# Refining a minibinder against a Paenibacillus serine hydrolase

The target was a class A beta-lactamase-related serine hydrolase from Paenibacillus, possibly one domain of the full protein.

Target sequence: MTVPQLSADVTAMITRRFDALFEKCSRGKRGGVPRGQAADLQGRIFSRKLGIDYRYAASPAPRPYHIASIGKMFTAVLIGQLLEKASLEWGARIAEYFNSGELNGLFVHKGRDYAGDVTVRHLLSHTSGVADYFGGRVHSGIPFGRLILEQPDRHWAPRELLDFSREQQHAVAPPGTRFHYSDTGYILLGLLVERITGGTFEHDLHRSILDPLGMRDTYMLYRSEPSSGTAEPLAPIWFNGSEISGFRSLSCDWAGGGLVSTTDDLLRFGRALREGKLLQASTLQTMDNAEHRFRPGLHYGLGMMEVRFEQFFFLLRGLPRLKGHIGVLATHLFWDPETDTHIVLNFGSEGAMVQSFKTLIPIVSELRKAAQA

Starting 73-residue minibinder: MFFFLDKDKFRRRLRELLPELIQLIDEFFRSRRDNDDDSDDRDKRKEKILDAAIEFLLRLLFFGYDDDDDDDD

Here is the predicted structure of the unmutated complex.
Amino acid sequence: MTVPQLSADVTAMITRRFDALFEKCSRGKRGGVPRGQAADLQGRIFSRKLGIDYRYAASPAPRPYHIASIGKMFTAVLIGQLLEKASLEWGARIAEYFNSGELNGLFVHKGRDYAGDVTVRHLLSHTSGVADYFGGRVHSGIPFGRLILEQPDRHWAPRELLDFSREQQHAVAPPGTRFHYSDTGYILLGLLVERITGGTFEHDLHRSILDPLGMRDTYMLYRSEPSSGTAEPLAPIWFNGSEISGFRSLSCDWAGGGLVSTTDDLLRFGRALREGKLLQASTLQTMDNAEHRFRPGLHYGLGMMEVRFEQFFFLLRGLPRLKGHIGVLATHLFWDPETDTHIVLNFGSEGAMVQSFKTLIPIVSELRKAAQA
Amino acid sequence: MFFFLDKDKFRRRLRELLPELIQLIDEFFRSRRDNDDDSDDRDKRKEKILDAAIEFLLRLLFFGYDDDDDDDD
Repeated sequence: MTVPQLSADVTAMITRRFDALFEKCSRGKRGGVPRGQAADLQGRIFSRKLGIDYRYAASPAPRPYHIASIGKMFTAVLIGQLLEKASLEWGARIAEYFNSGELNGLFVHKGRDYAGDVTVRHLLSHTSGVADYFGGRVHSGIPFGRLILEQPDRHWAPRELLDFSREQQHAVAPPGTRFHYSDTGYILLGLLVERITGGTFEHDLHRSILDPLGMRDTYMLYRSEPSSGTAEPLAPIWFNGSEISGFRSLSCDWAGGGLVSTTDDLLRFGRALREGKLLQASTLQTMDNAEHRFRPGLHYGLGMMEVRFEQFFFLLRGLPRLKGHIGVLATHLFWDPETDTHIVLNFGSEGAMVQSFKTLIPIVSELRKAAQA
Repeated sequence: MFFFLDKDKFRRRLRELLPELIQLIDEFFRSRRDNDDDSDDRDKRKEKILDAAIEFLLRLLFFGYDDDDDDDD
């Protein structure tokens, strides 16, 4: 379908509809945000093809925000770039890059150690079988989500996150046998990048992605600084009823999603990815092949998600399949290939995920209607 | 890292939402059979049903799945 640039009248109409949608969200109940407390709802909707350049912020001075698992896309891009330089292959065994003690206990399932069978592709696609320190079941001790709240001043080193899985959990399956979303797997990918390049993950992130794209307000929380030179206070983060934007325990995400960014910077990333500025087309196509089902209508490739609205609810058939990623704080970065539109959302609350999709669906629907008019 | 699952809370909410959705559907079809000729009212009831269905399914999607760390059933 050819997608023409919208007329000024249609653009004004869709802008007003977006304003109404976001204002309803800002004035209404926001999931996981205590009554009377502020949240910094932000949105960015951009399409060069349609001529849409829309921005919303509930705050008059919107702040950079924690993007959560959208950060996995950045880790995956770094791996893809190493693959393009022939420094790595999708099927590379990760045990070749780590000392045997480093992987000890992470891939033991029913008494058998599978560490020697785990590949880079297994980690990227969440099929390695490694447990999930962040949200997975623990044998005894405190679930990790409670530690974030109970130890707010704690700085989490990447190897401490692996130790949590090693000591409190066990692998949930042999590699390549089932999908199991895992932040622990992405910590390993971050360490793999460091082992191959000889630098820090955040240095490679800045040099290979952020600096070339001019993403001056994007950085790894508690590990690097924005190139704009001033780290600002974060937008509010609501987690299990607590506002945690100032917690040093947010260092716990790292290569699994520890970036701070803005809607403008995430738009730069999303556009660059789709315009071939970060990866060759064949590499991105491999990563975008979302062959693994996370949930009905949520599929996963290699650090990339695909939303299939018709597989979620049949009455949403006709909506395009979006490519991108979400984060636990109801953060969104998506691309609508039918209208060549980038959608960036921040709700800043783990309790707002349902609300965030109830906002996303009308946005995509309005874009489709406008493109067909 | 998607969410902290409270399975008991989710199951209670699911048990509350399904009858509500069924009631809205029944009311919608009953009003059509009674020759309700106001198309705006029909559209508003249809929107209520769609909204309730979407919310029900999104809650199932994000809070209804058991991300079991064990491979045993």

All structures and changes in binding described here were computed, not measured.

The binder's second helix laid I54, L57, L58, L61 and F62 across a hydrophobic target surface that included F312, F313, V354 and F357, while D51 and E55 formed salt bridges with target K358. Its N-terminus reached target F134 and Y181, and its acidic tail lay along R137, R178 and R295. Throughout, residues numbered above 73 are the target's, and the rest are the binder's unless marked otherwise.

## F4K and F62L

F4 rested on target G145 and F239, and F62 on L298, M353 and F357. According to the structural model, the mutations decreased binding. The candidate could not be placed reliably, so contacts offered no explanation, although losing two aromatic rings may have been costly.

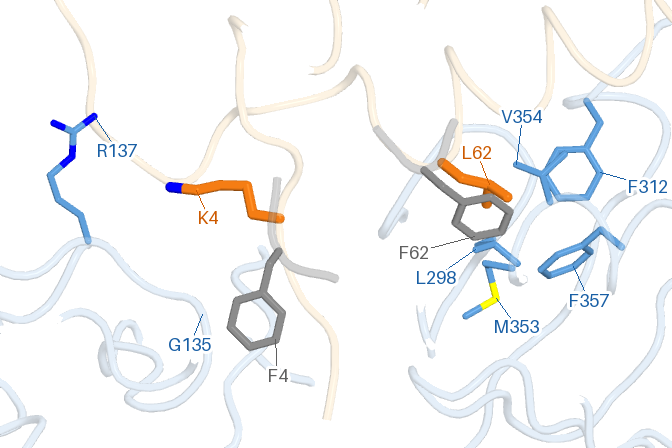
F62L and F4K near target G135, L298, M353 and F357, with old side chains gray, new ones orange and target residues blue. Each close-up shows one of several predicted models, with close polar atoms joined by dashes; some don't hold up in repeat predictions, and the text doesn't count them.

## I54L and L61I

I54 touched target F313, while L61 lay against R295, P296, L298 and F312. After these swaps, the binder was predicted to bind tighter, and both were kept. L54 additionally reached I361, whereas I61 let go of L298 but retained its backbone hydrogen bond to R295. Reshaping the side chains probably improved the hydrophobic fit.

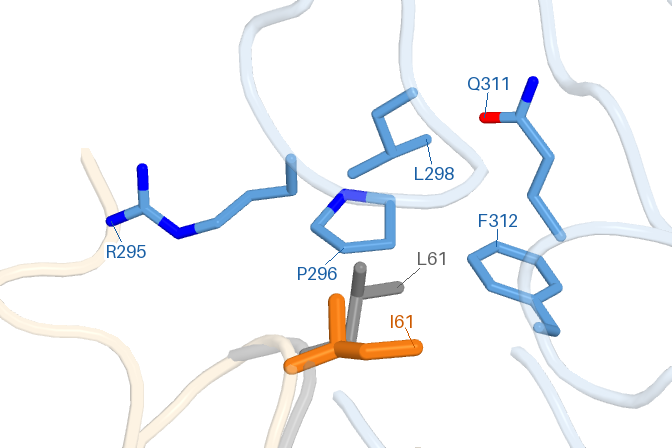
L61I beside target R295, P296, L298 and F312.

## R59F and F63Y

R59 grazed target V354, and F63 leaned on it. With both mutations, the binder was expected to bind more tightly, making this the best design so far. F59 remained peripheral, but Y63 added a hydrogen bond to the E350 backbone, and the tail gained others to R178 and H180. Tyrosine plausibly suited this spot by offering a hydroxyl without sacrificing the ring.

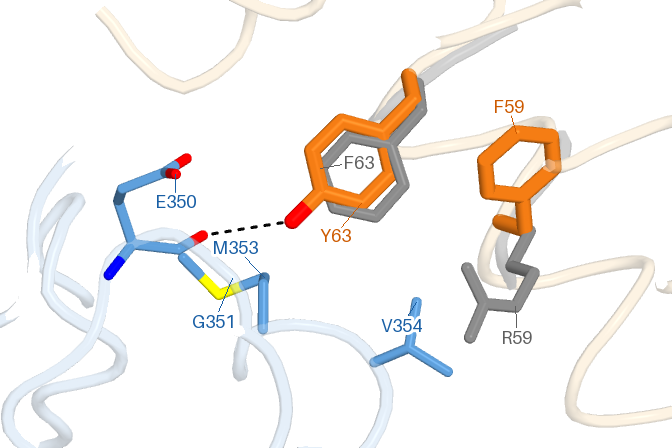
F63Y and R59F near target E350 and V354.

## F4L and L50R

F4 now only brushed target G135, and L50 contacted F313. Modelling this pair showed essentially no movement in binding, and it was set aside. L4 found F239 and R50 found L315, apparently trading one modest contact for another.

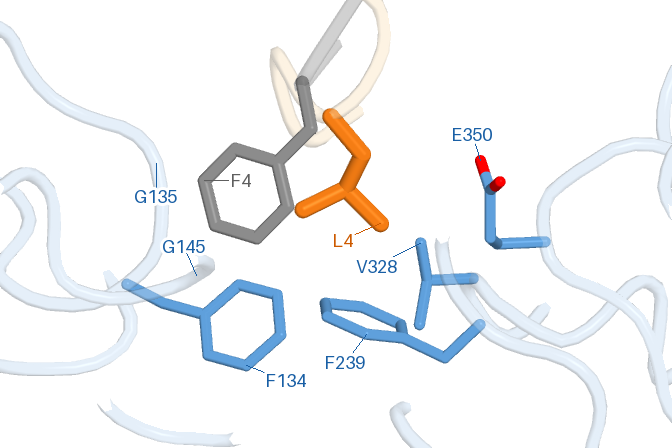
F4L with target F134, G135 and F239.

## L58Y and D68F

L58 nestled among target F312, V354 and F357, while D68 hydrogen-bonded to H180 and the R137 backbone. Engineering in both mutations was predicted to give the target a far looser partner. No trustworthy pose emerged. Tyrosine may have crowded a leucine-sized site, or phenylalanine may have broken the tail's polar attachment.

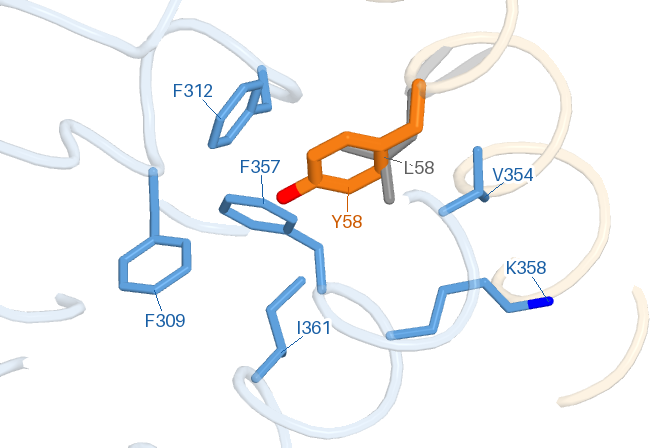
L58Y among target F312, V354 and F357.

## K9H and L54Q

K9 hydrogen-bonded to target N240, and L54 touched F313, K358 and I361. For this candidate, predicted affinity stayed about level, so neither mutation was adopted. H9 had no lasting contact, while Q54 lost I361 but held the others. The N240 and I361 contacts therefore seemed dispensable.

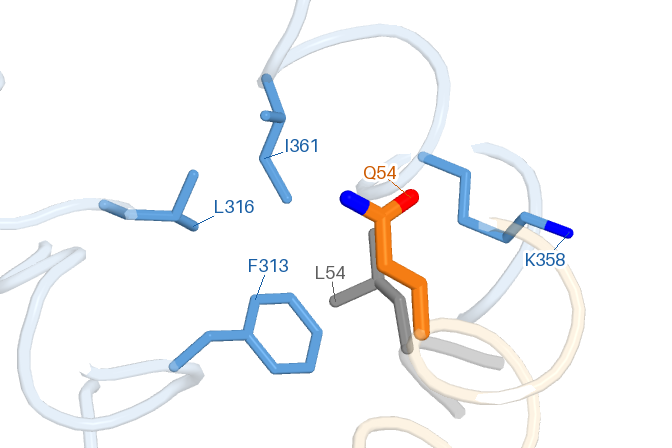
L54Q near target F313, K358 and I361.

## F2E and D67E

F2 lay on target V328, while D67 formed a salt bridge with R295 and backbone hydrogen bonds to R178 and H180. According to the model, the mutations left binding roughly unaffected, and they were dropped. E2 touched G135 but approached the like-charged D132, and E67 kept only the R178 bond. The contacts did not explain this tolerance.

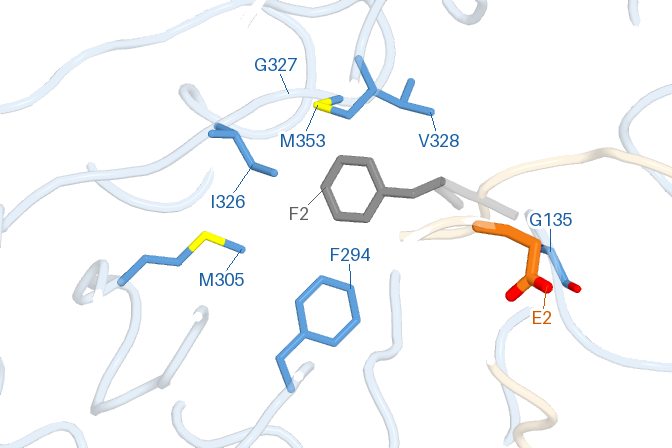
F2E with target G135, I326 and V328.

## D51Y and E55R

Both original acids paired with target K358, and E55 also touched V354. After the mutations, the binder was predicted to bind more loosely. Y51 made no stable contact, and R55 put a positive charge beside the lysine. Exchanging attraction for repulsion was the probable cause.

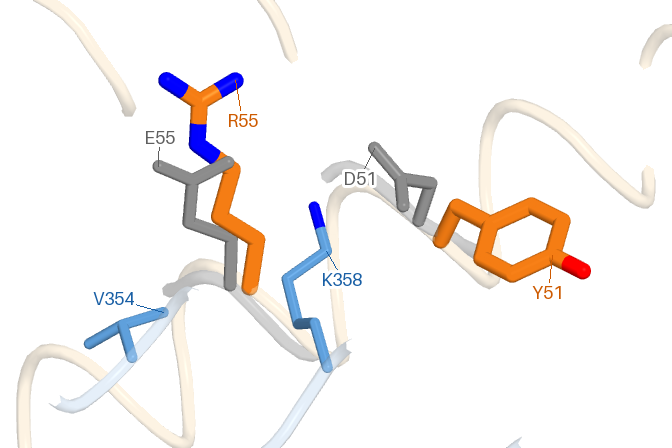
E55R and D51Y near target V354 and K358.

## M1G and F62L

M1 sat against target Y181, G327 and V328, and F62 against L298, M353 and F357. With this pair, the binder was predicted to bind more tightly, and it became the best design so far.

G1 made a backbone hydrogen bond with G135, F2 gained Y181 and target S69, and F3 reached L298. L62 kept F357 and bonded to R295 through its backbone. Smaller side chains may have made room for F2 and F3. F62L had fared poorly alongside F4K, suggesting that its companion mutation or the surrounding design mattered.

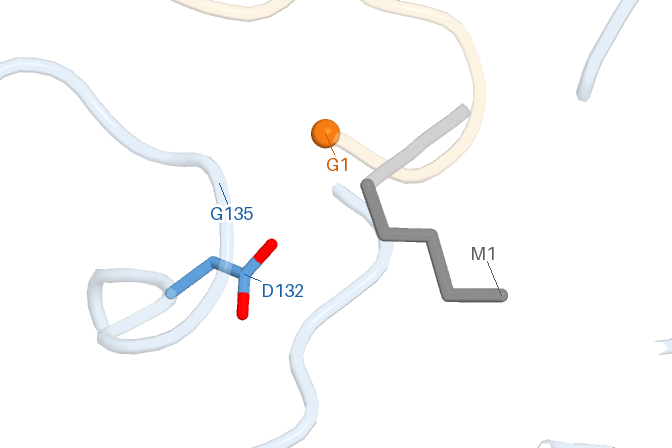
M1G near target D132 and G135, with the old binder laid onto the new pose.

## P19R and D69K

P19, in the first helix, had no persistent target contact, and D69 only skimmed target R137 and R178. Modelling this pair showed improved binding, and both were carried forward. R19 stayed off the interface and K69 remained marginal. Elsewhere, G1 switched its hydrogen bond to D132, and F59 settled onto V354. The mutated residues' contacts did not explain the gain, though replacing proline might have steadied the helix.

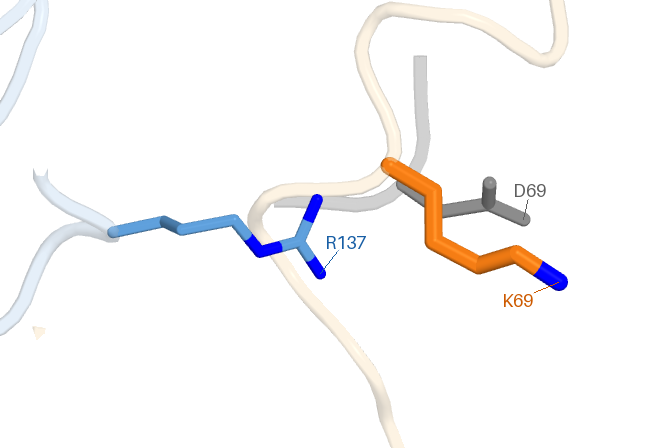
D69K beside target R137.

## F2W and A53G

F2 now filled a pocket lined by target S69, Y181, F294, M305, H325 through V328, and M353. A53 just reached F313. Given these mutations, the target was expected to find the binder a looser partner. W2 lost F294, M305 and M353, F3 lost L298, and G53 had no steady contact. Tryptophan may have been too bulky to seat fully, and glycine may have weakened the helix.

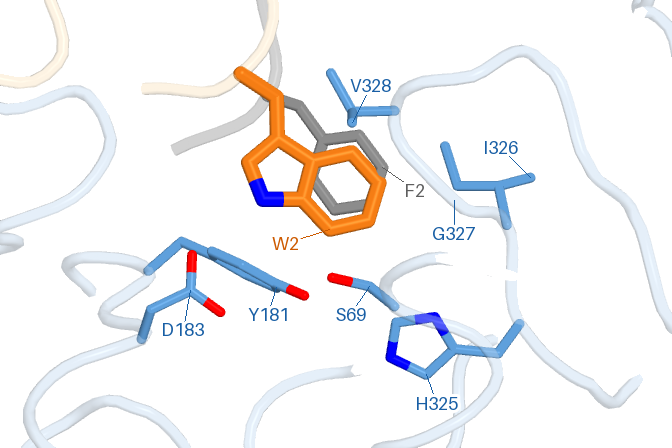
F2W among target S69, Y181, I326 and V328.

## F4K and G64A

F4 covered target F134 and G135, while G64 made no regular contact. For this candidate, computed affinity fell. K4 hydrogen-bonded to the G135 backbone but left F134, A64 grazed R295, and F3 slipped off R295 and L298. Both candidates containing F4K had declined, hinting that lysine disturbed the N-terminal packing, although it was never tested alone.

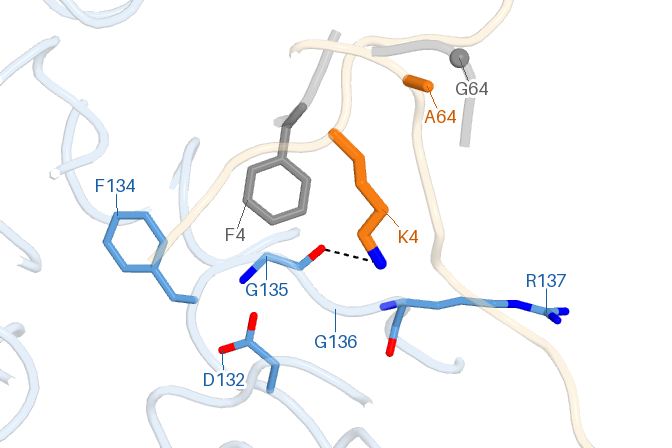
F4K and G64A with target F134, G135 and R137.

## D51W and L62D

D51 held its salt bridge to target K358, while L62 touched F357 and bonded to R295 through its backbone. According to the structural model, these mutations sharply decreased binding. No dependable pose was found, but removing a salt bridge while pushing a charge into a hydrophobic patch would plausibly be costly.

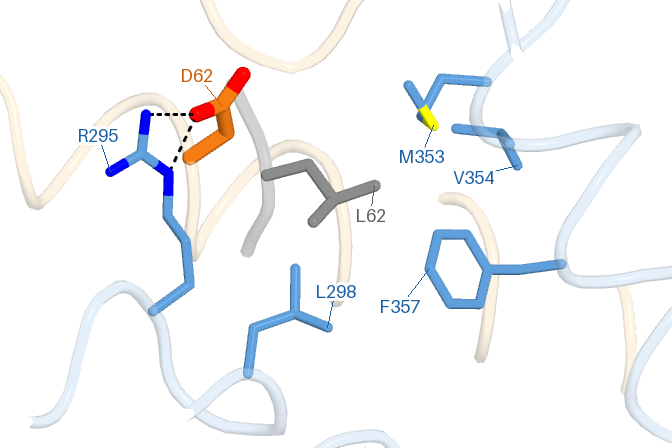
L62D near target R295, L298 and F357.

## L50Y and K69D

L50 lightly touched target F313 and L315, and K69 did the same with R137 and R178. After these mutations, the binder was expected to bind much as before, and they were not retained. Y50 rested more fully on F313 and L315, while D69 only brushed R178. Restoring aspartate at no evident cost hinted that P19R had driven the earlier gain, though L50Y could have masked a loss.

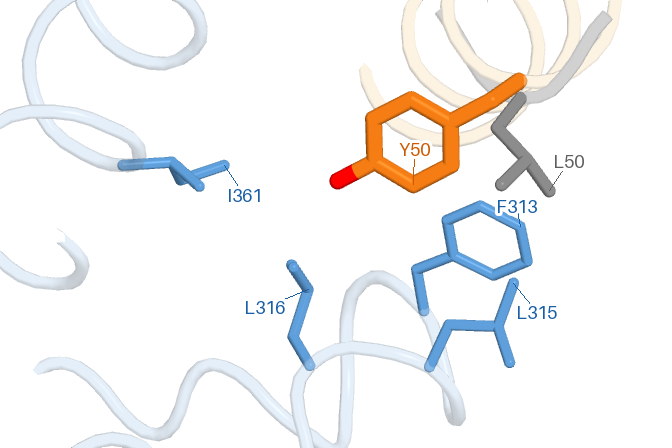
L50Y near target F313 and L315.

## The resulting design

The overall best combined M1G, P19R, I54L, R59F, L61I, F62L, F63Y and D69K. It had a confidently modelled interface and was predicted to bind far better than the starting design.

Final sequence: GFFFLDKDKFRRRLRELLRELIQLIDEFFRSRRDNDDDSDDRDKRKEKILDAALEFLLFLILYGYDDDKDDDD

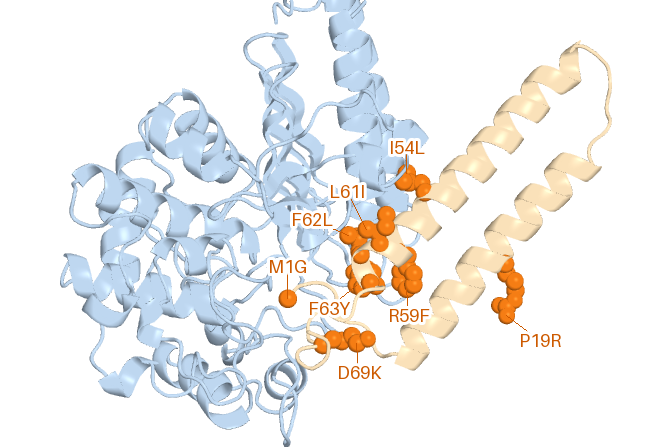
The final complex, with the target pale blue, the binder pale orange and side chains that differ from the start as orange spheres.

## What this target wants from a binder

The predictions favored a hydrophobic helical face, with L57, L58, I61 and L62 covering target P296, F312, F313, V354 and F357. They also favored acids at 51 and 55 to pair with K358. Positions 50 and 54 seemed more forgiving.

At the N-terminus, the favored arrangement was a small residue at 1 followed by phenylalanines, with F2 in the Y181 pocket, F3 on F294 and L298, and F4 on F134. In the tail, Y65 lay on R295 and P296, while aspartates at 66 to 68 complemented R137, H180 and R295.

Because mutations came in pairs, individual effects remained uncertain. The predictions nevertheless argued against charge at 62, tyrosine at 58, tryptophan at 2, lysine at 4, glycine at 53, aromatic replacements for D51 or D68, and a positive charge facing target K358.